Biochemist: Which surface does this nanobody cover on its target, a putative PilT protein-like protein from Actinomycetes?

The target sequence is: MTEVYAPALIDLEFANVTRGLLRAGKITEHMADRAVRKLPSFPMRRVKHEGLLFRVWELRHNYSPYDASYVALAEQLGATLLTGDARLQRGTGKRCPVELIG

The starting nanobody is: EVQLVESGGGTVQPGGSLRLSCEVSGTDISGYTPGWDRQAPGKQRELVATINSRGTINYADSVKGRFAISRDKDKNTVYLEMNNLKPEDTAVYYCDVKEADTELGLIFVSWGQGTQVTVSS

Backbone model:
Amino acid sequence: MTEVYAPALIDLEFANVTRGLLRAGKITEHMADRAVRKLPSFPMRRVKHEGLLFRVWELRHNYSPYDASYVALAEQLGATLLTGDARLQRGTGKRCPVELIG
Amino acid sequence: EVQLVESGGGTVQPGGSLRLSCEVSGTDISGYTPGWDRQAPGKQRELVATINSRGTINYADSVKGRFAISRDKDKNTVYLEMNNLKPEDTAVYYCDVKEADTELGLIFVSWGQGTQVTVSS
């Protein structure tokens, strides 16, 4: 059995990344609209930032609040990140968020 | 697809020992953080132990000094040696594999069906 977890702010980050891909000409308006419209029904557990916020604050010297929320969630789940900065390289990898939804 | 098969559970007397095994297929555990969770009747699932790709180990306070997690990368298998077992260790033990996908901002957790451990006098 596999479950997918993310900080709740992932929805806004997804919209921002999708907008960037659209502006760069890497996806069409139809693809972007479809992906954002489907996102709320995507089966993942959204972890509210209220439950992460204290740890986010402890991490403030190393990460933005967005990145710290991901690190905090990984800690709660026992998932170890290879580096604390790997998330900041988002968008250079092998997968497009639209492909994940579609 | 990732599959995890736990084995080694059973019934033991207090003070006894068991060794749990988890064979993982569909992925290479050396790139992930395998671990063990447990859930006792009427309680929330709790993290018991993890071993990350660098070999760093974490234990729940309740099991430190009594349990030992290890892995065999060649067999793609994770182990939990449980010593000095107590009635409060009675639970279903789940093997899991956790993957942080930093490019997508997602954390994937895969687990098996669990193996029962019962400690009774």
């Amino acid at each position: 059995m596999t479950e997918v977890y993310a900080p709740a702010l992932i929805d806004l980050e997804f919209a921002n990344v999708t907008r960037g891909l659209l502006r760069a000409g890497k996806i069409t308006e139809h693809m972007a609209d479809r992906a954002v419209r489907k996102l709320p029904s995507f089966p993942m557990r959204r972890v509210k930032h209220e439950g992460l916020l204290f740890r986010v604050w402890e991490l403030r010297h190393n990460y933005s609040p967005y990145d710290a929320s991901y690190v905090a969630l990984a800690e709660q789940l026992g998932a170890t990140l290879l580096t604390g900065d790997a998330r900041l390289q988002r968008g250079t990898g092998k997968r497009c968020p639209v492909e994940l939804i579609g | 697809e990732v599959q995890l098969v736990e084995s080694g559970g059973g019934t033991v007397q207090p003070g006894g020992s068991l060794r749990l095994s988890c064979e993982v297929s569909g992925t290479d555990i050396s790139g992930y953080t395998p671990g063990w969770d447990r859930q006792a009747p009427g309680k929330q699932r709790e993290l018991v132990a993890t071993i990350n790709s660098r070999g760093t180990i974490n234990y729940a306070d309740s099991v430190k000094g009594r349990f030992a997690i290890s892995r065999d990368k060649d067999k793609n298998t994770v182990y939990l040696e449980m010593n000095n077992l107590k009635p409060e260790d009675t639970a279903v033990y789940y093997c899991d594999v956790k993957e942080a996908d930093t490019e997508l901002g997602l954390i994937f957790v895969s687990w098996g069906q669990g193996t029962q451990v019962t400690v009774s006098s």

Structural biologist: It covers the target's N-terminal strand and a neighbouring helix. Binder I107 and V109 in CDR3, with framework W111, pair their backbones with target Y5, E3 and M1. I107 also rests against target Y70, L73, A74 and L77, while earlier CDR3 residues reach the target loop carrying R87 and R95. Numbering is sequential along each chain, with no antibody scheme. However plausible, all the structures and binding effects here are computed rather than measured.

Biochemist: What do T33S in CDR1 and T102G in CDR3 do?

Structural biologist: The variant ranks far lower than its parent, the best design so far. Binder T102 lies against target Y70 and R87, while T33 only grazes the target. Glycine may loosen the loop, but the variant has no reliable placement to confirm that.

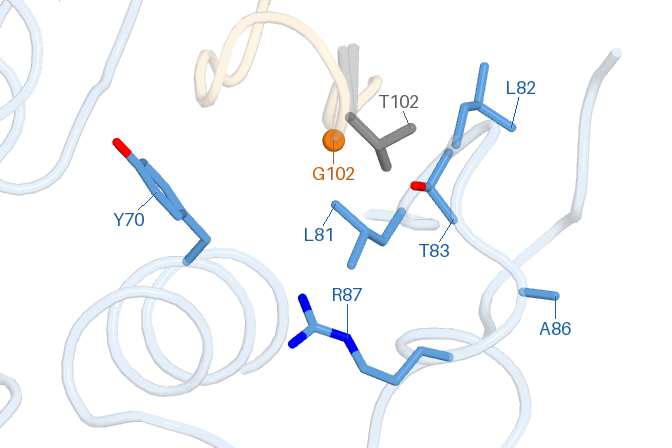
T102G is shown near target Y70 and R87, with the old side chain gray, the new one orange and target residues blue. These views use one predicted model apiece and draw its polar contacts as dashes; the description keeps to bonds found in a majority of the models.

Biochemist: What about A100V and L106I, both in CDR3?

Structural biologist: Predicted affinity falls sharply, and the binding position becomes uncertain. In the parent, L106 sits against target V4 and I10, and A100 skims target Y70 and L81. Both replacements branch close to the backbone, which may distort the loop.

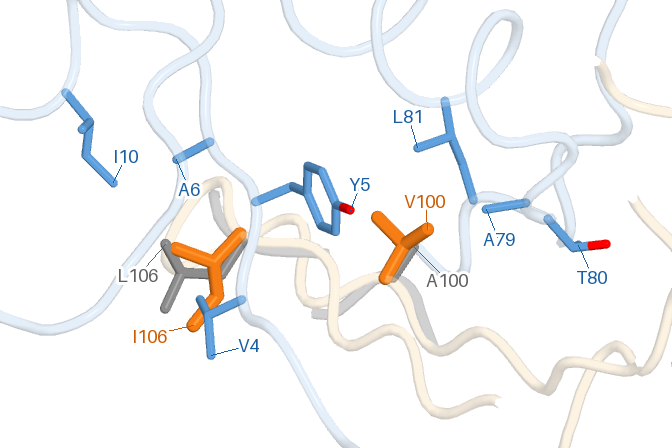
L106I and A100V are shown with target V4, I10 and L81.

Biochemist: And S53V in CDR2, with D101I and E103D in CDR3?

Structural biologist: That comes out far behind in the prediction, without a dependable complex. Binder S53 and E103 make only faint contact, but D101 forms a salt bridge with target R95. Isoleucine cannot replace that, though any of the changes could be responsible.

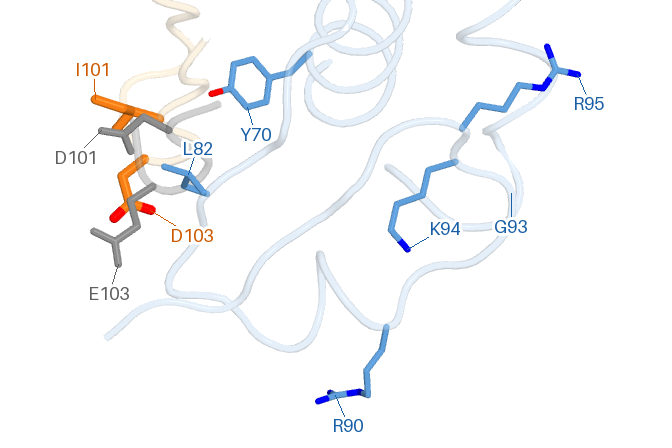
D101I and E103D appear near target Y70, R90 and R95.

Biochemist: How does Y32H in CDR1 fare with T102P and F108A in CDR3?

Structural biologist: The modelled interface improves, and this becomes the parent. H32 now brushes target T80, P102 keeps the packing against target Y70 but not R87, and A108 gives up most of phenylalanine's contact with target V4. Those contacts hardly explain the gain. Proline may stiffen the loop usefully, but its effect is not isolated.

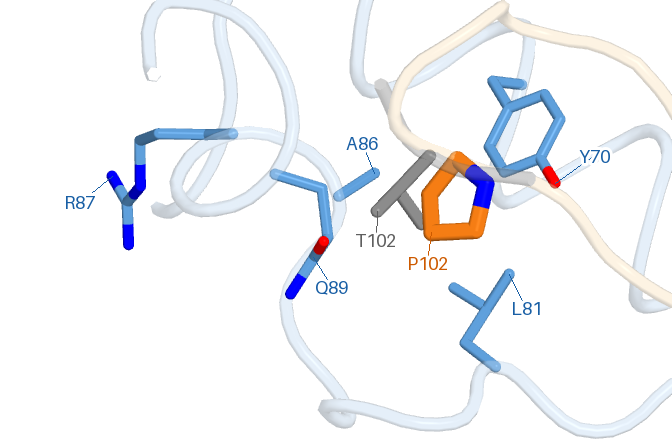
T102P is drawn beside target Y70 and R87.

Biochemist: What happens with D101N, E103G and G105E in CDR3?

Structural biologist: The variant is predicted to bind far worse and cannot be placed reliably. Glycine removes the E103 side chain, which in this parent reaches target T92 and R95. Binder G105 lies close to target I10, Y66 and Y70, where a charged glutamate may not fit.

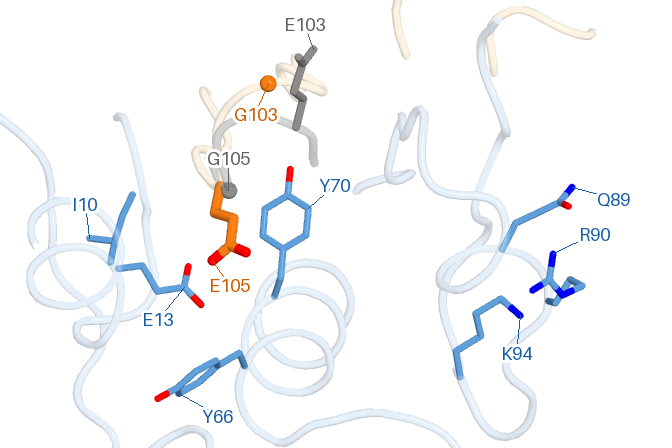
G105E and E103G are shown with target I10, Y66, Y70 and K94.

Biochemist: Suppose CDR3 takes P102T and V109I?

Structural biologist: It ranks much lower, and the nanobody shifts. T102 trades proline's contact with target Y70 for a backbone hydrogen bond to target L82. I109 keeps its strand pairing and adds target L77, but binder D101 loses target Y70 and R95. The new contacts apparently cannot compensate.

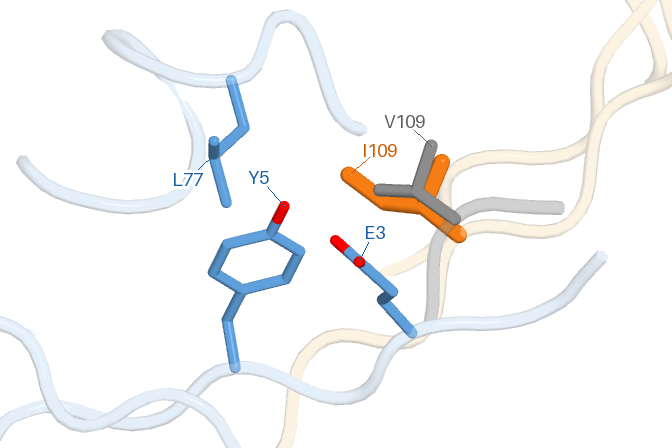
V109I appears with target E3, Y5 and L77.

Biochemist: What about G31F in CDR1 with E103Q?

Structural biologist: Predicted affinity falls. F31 rests on target L82, which glycine only grazes, but Q103 loses glutamate's hold on target T92 and R95. Binder D101 also loses its salt bridge. This basic target loop may prefer an acid to a neutral amide.

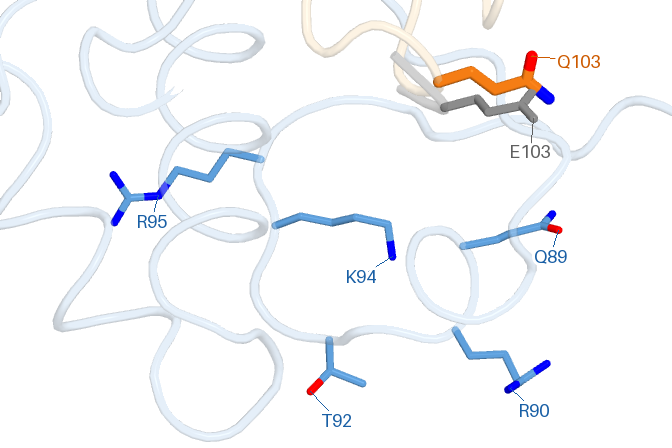
E103Q is shown near target R90, T92 and R95.

Biochemist: And T33K, together with L104F and S110G in CDR3?

Structural biologist: The variant falls far behind in the prediction, with no trustworthy structure. In the parent, T33 and S110 hydrogen-bond to target T80 and T2 respectively, and L104 lies against target R95 and L100. Lost hydroxyls or added bulk could each be costly.

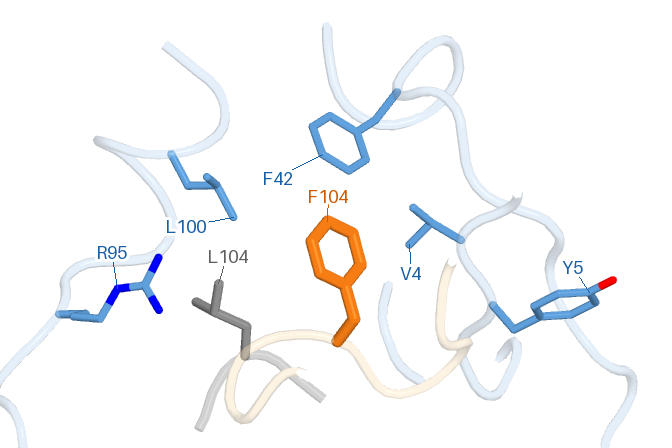
L104F is shown near target R95 and L100, with the variant overlaid on the parent's pose.

Biochemist: How do E103L and A108N compare with the parent?

Structural biologist: The modelled interface deteriorates. N108, like alanine, only skims the target's first strand. L103 lacks glutamate's hydrogen bonds to target T92 and R95, and binder D101 again loses its salt bridge, so the missing acid seems the likelier cause.

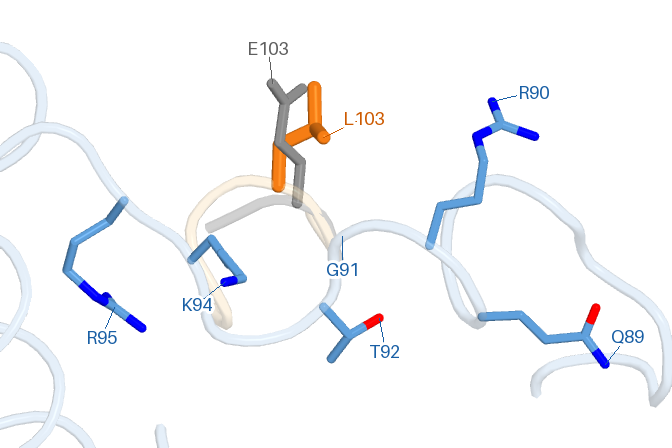
E103L is drawn with target T92, K94 and R95.

Biochemist: What comes of S53G in CDR2 and K98N in CDR3?

Structural biologist: Predicted affinity drops steeply, leaving the placement unresolved. The parent's S53 has a backbone hydrogen bond with target T80, and K98 stretches along target L77, G78 and A79. Asparagine may be too short to cover that patch, and glycine may loosen CDR2.

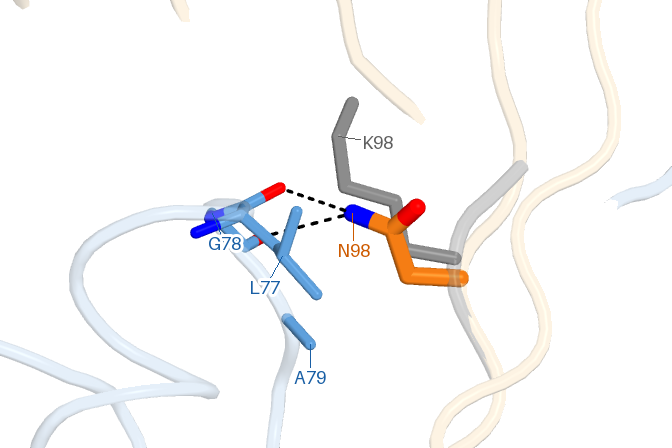
K98N appears beside target L77, G78 and A79.

Biochemist: And the CDR3 combination E103L, L104Y and I107T?

Structural biologist: It ranks far lower and yields no convincing complex. Binder E103 and L104 both lean on target R95, while I107 fills the hydrophobic patch on the target helix. A smaller, polar threonine probably suits that patch poorly, although the changes cannot be separated.

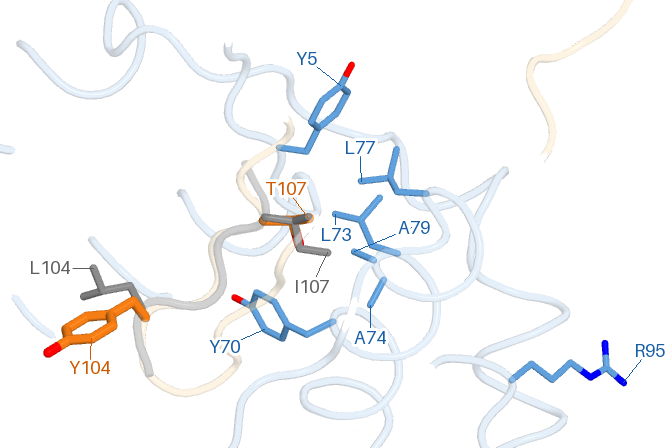
I107T and L104Y are shown with target Y70, L73, L77 and R95.

Biochemist: What do E103D and L106M do?

Structural biologist: The prediction is about level, so the parent stays. D103 replaces glutamate's hydrogen bonds with a salt bridge to target R95. M106 keeps target V4 and Y70 and also reaches target I10, F42 and L100. Preserving charge and hydrophobicity seems tolerated here, but extra contacts bring no clear gain.

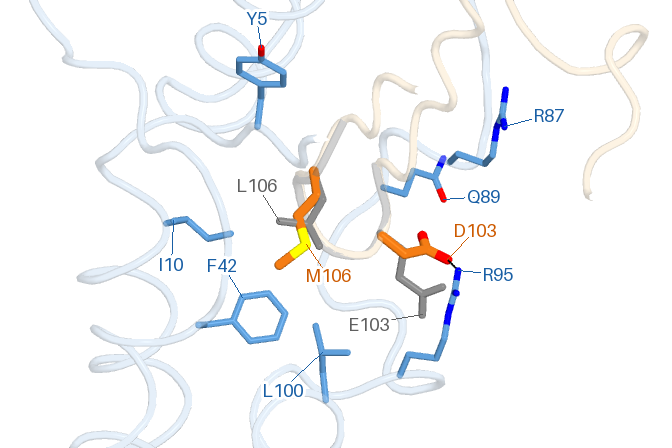
L106M and E103D appear with target I10, F42, R95 and L100.

Biochemist: How about P102I with L104F?

Structural biologist: This variant is predicted to bind worse. I102 keeps target Y70 and adds L82, T83 and L88, but F104 leaves leucine's site on target R95 and L100. Binder D101 and L106 both lose their backbone bonds to target Y70, suggesting a less well seated loop.

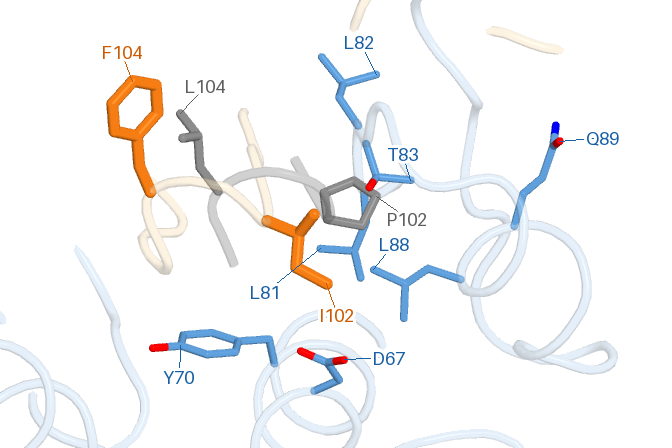
P102I and L104F are drawn with target Y70, L82, T83 and L88.

Biochemist: What about A100E with D101N?

Structural biologist: It comes out ahead in the prediction, and both changes carry forward. E100 reaches further than alanine, lying against target A79 and T80 and hydrogen-bonding to the T80 backbone. N101 keeps the backbone bond to target Y70 but loses the R95 salt bridge. Binder E103 now pairs with that arginine, which may make the aspartate dispensable.

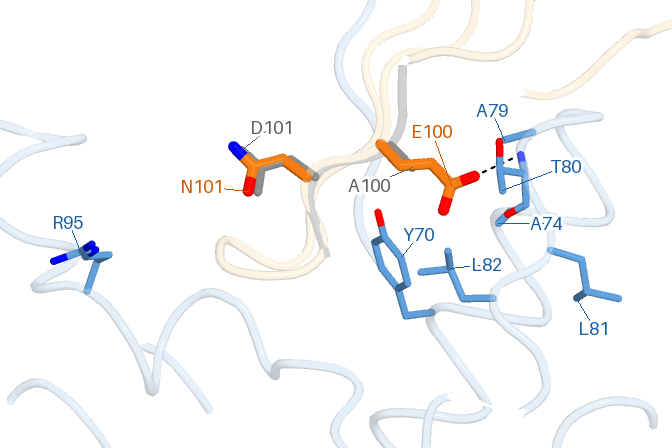
A100E and D101N are shown with target Y70, A79, T80 and R95.

Biochemist: Where do P102L and I107Q leave the design?

Structural biologist: The modelled interface deteriorates badly, and the nanobody moves. L102 loses proline's contacts with target Y70 and L88. Q107 still pairs with target Y5 and touches L73 and L77, but gives up Y70 and A74. That again suggests the helix prefers a nonpolar partner.

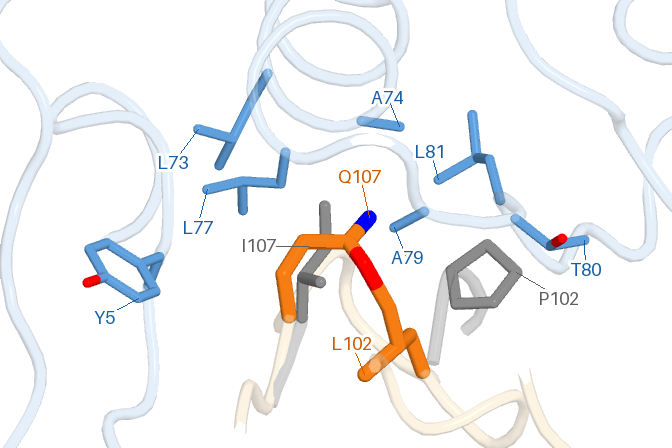
I107Q and P102L appear with target Y5, L73, A74 and L77.

Biochemist: And R54E in CDR2 with V109Y?

Structural biologist: It ranks much lower, with the binder displaced. Neither residue at binder position 54 makes lasting contact, and Y109 keeps target E3 and Y5 but loses valine's contact with L77. Tyrosine may be too bulky, though the contacts do not explain so large a drop.

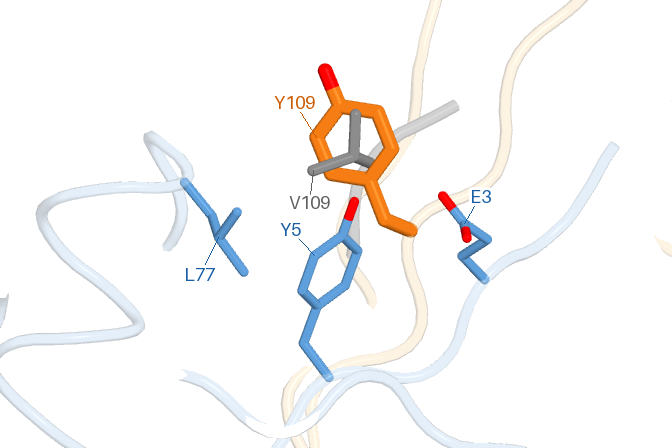
V109Y is drawn beside target E3, Y5 and L77.

Biochemist: What happens with E103F and L104I?

Structural biologist: Predicted affinity falls. F103 loses the salt bridge to target R95, while I104, like leucine in this parent, only grazes target I10. The nanobody shifts, its R54 pairing with target E99 while its N101 and P102 lose target Y70. The acid may help hold CDR3 in place.

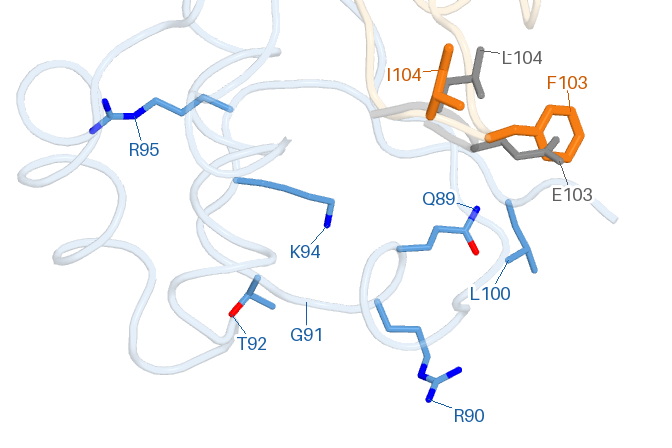
E103F and L104I are shown near target R90, R95 and L100.

Biochemist: How do T50I and N52F in CDR2 fare?

Structural biologist: The variant ranks higher and becomes the parent. I50 touches target G78 as threonine does, while F52 extends asparagine's contact with target T80 to G78 and L81. Binder T56 also reaches L81. Broader nonpolar coverage of this loop plausibly helps, though neither change is tested alone.

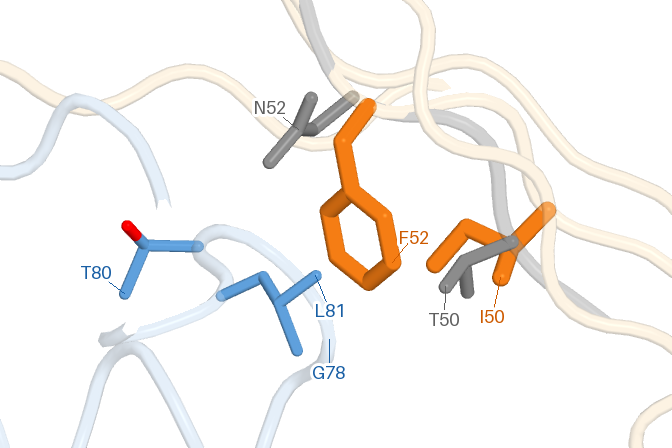
N52F and T50I appear against target G78, T80 and L81.

Biochemist: What about P102T with A108F?

Structural biologist: Restoring these starting residues puts the variant far behind in the prediction. F108 makes firmer contact than alanine with target T2 and V4. T102, however, loses proline's packing against target Y70 and L88 and its backbone bond to target G93. That points to proline's value, without excluding a cost from phenylalanine.

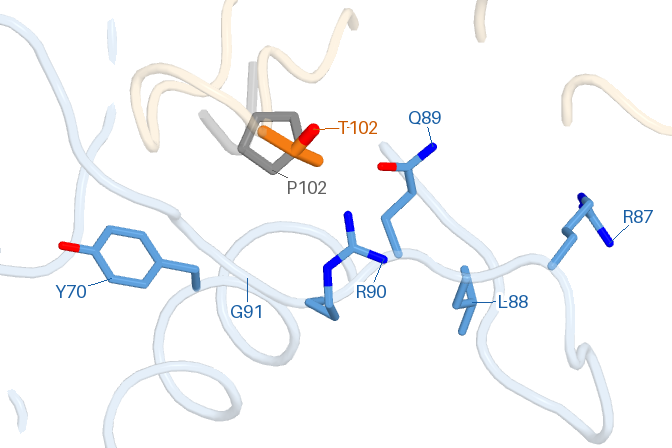
P102T is shown with target Y70, L88 and R90.

Biochemist: Which design is best overall?

Structural biologist: The one carrying Y32H, T50I, N52F, A100E, D101N, T102P and F108A. It ranks far higher than the start, and its interface is predicted with confidence.

Its sequence is: EVQLVESGGGTVQPGGSLRLSCEVSGTDISGHTPGWDRQAPGKQRELVAIIFSRGTINYADSVKGRFAISRDKDKNTVYLEMNNLKPEDTAVYYCDVKEENPELGLIAVSWGQGTQVTVSS

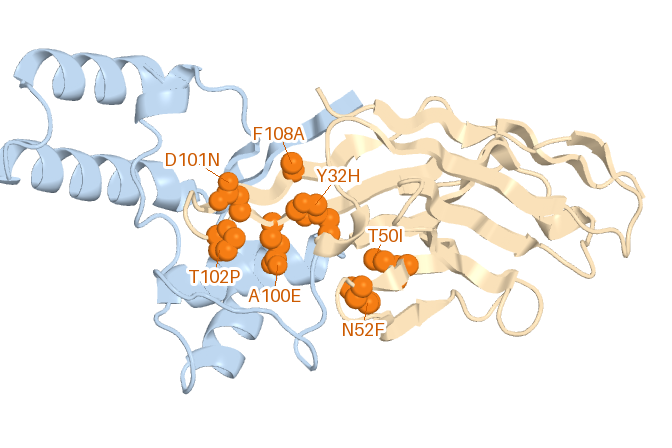
The final complex is shown with the target pale blue, the binder pale orange and side chains that differ from the start as orange spheres.

Biochemist: So what does this target want from a binder?

Structural biologist: The predictions favor backbone pairing of binder positions 107, 109 and 111 with the target's first strand. Around that pairing they favor isoleucine at 107 against the hydrophobic helix, a compact valine at 109, and leucine or methionine at 106. Earlier in CDR3, they favor proline at 102 against target Y70 and L88, an acid at 103 facing target R90 and R95, and leucine at 104. The backbones of binder 101 and 106 hydrogen-bond to target Y70, and E100 with N101 is preferred as a pair. Binder T33, I50, F52 and K98 cover the target loop from G78 to L81.

Designs rank lower when they remove the acid at 103, make 107 polar, replace P102, enlarge 104, 105 or 109, or shorten K98. Because the changes come in groups, each preference is an inference. Overall, the predictions favor adding contacts at the edge while keeping CDR3 seated on target Y70 and R95.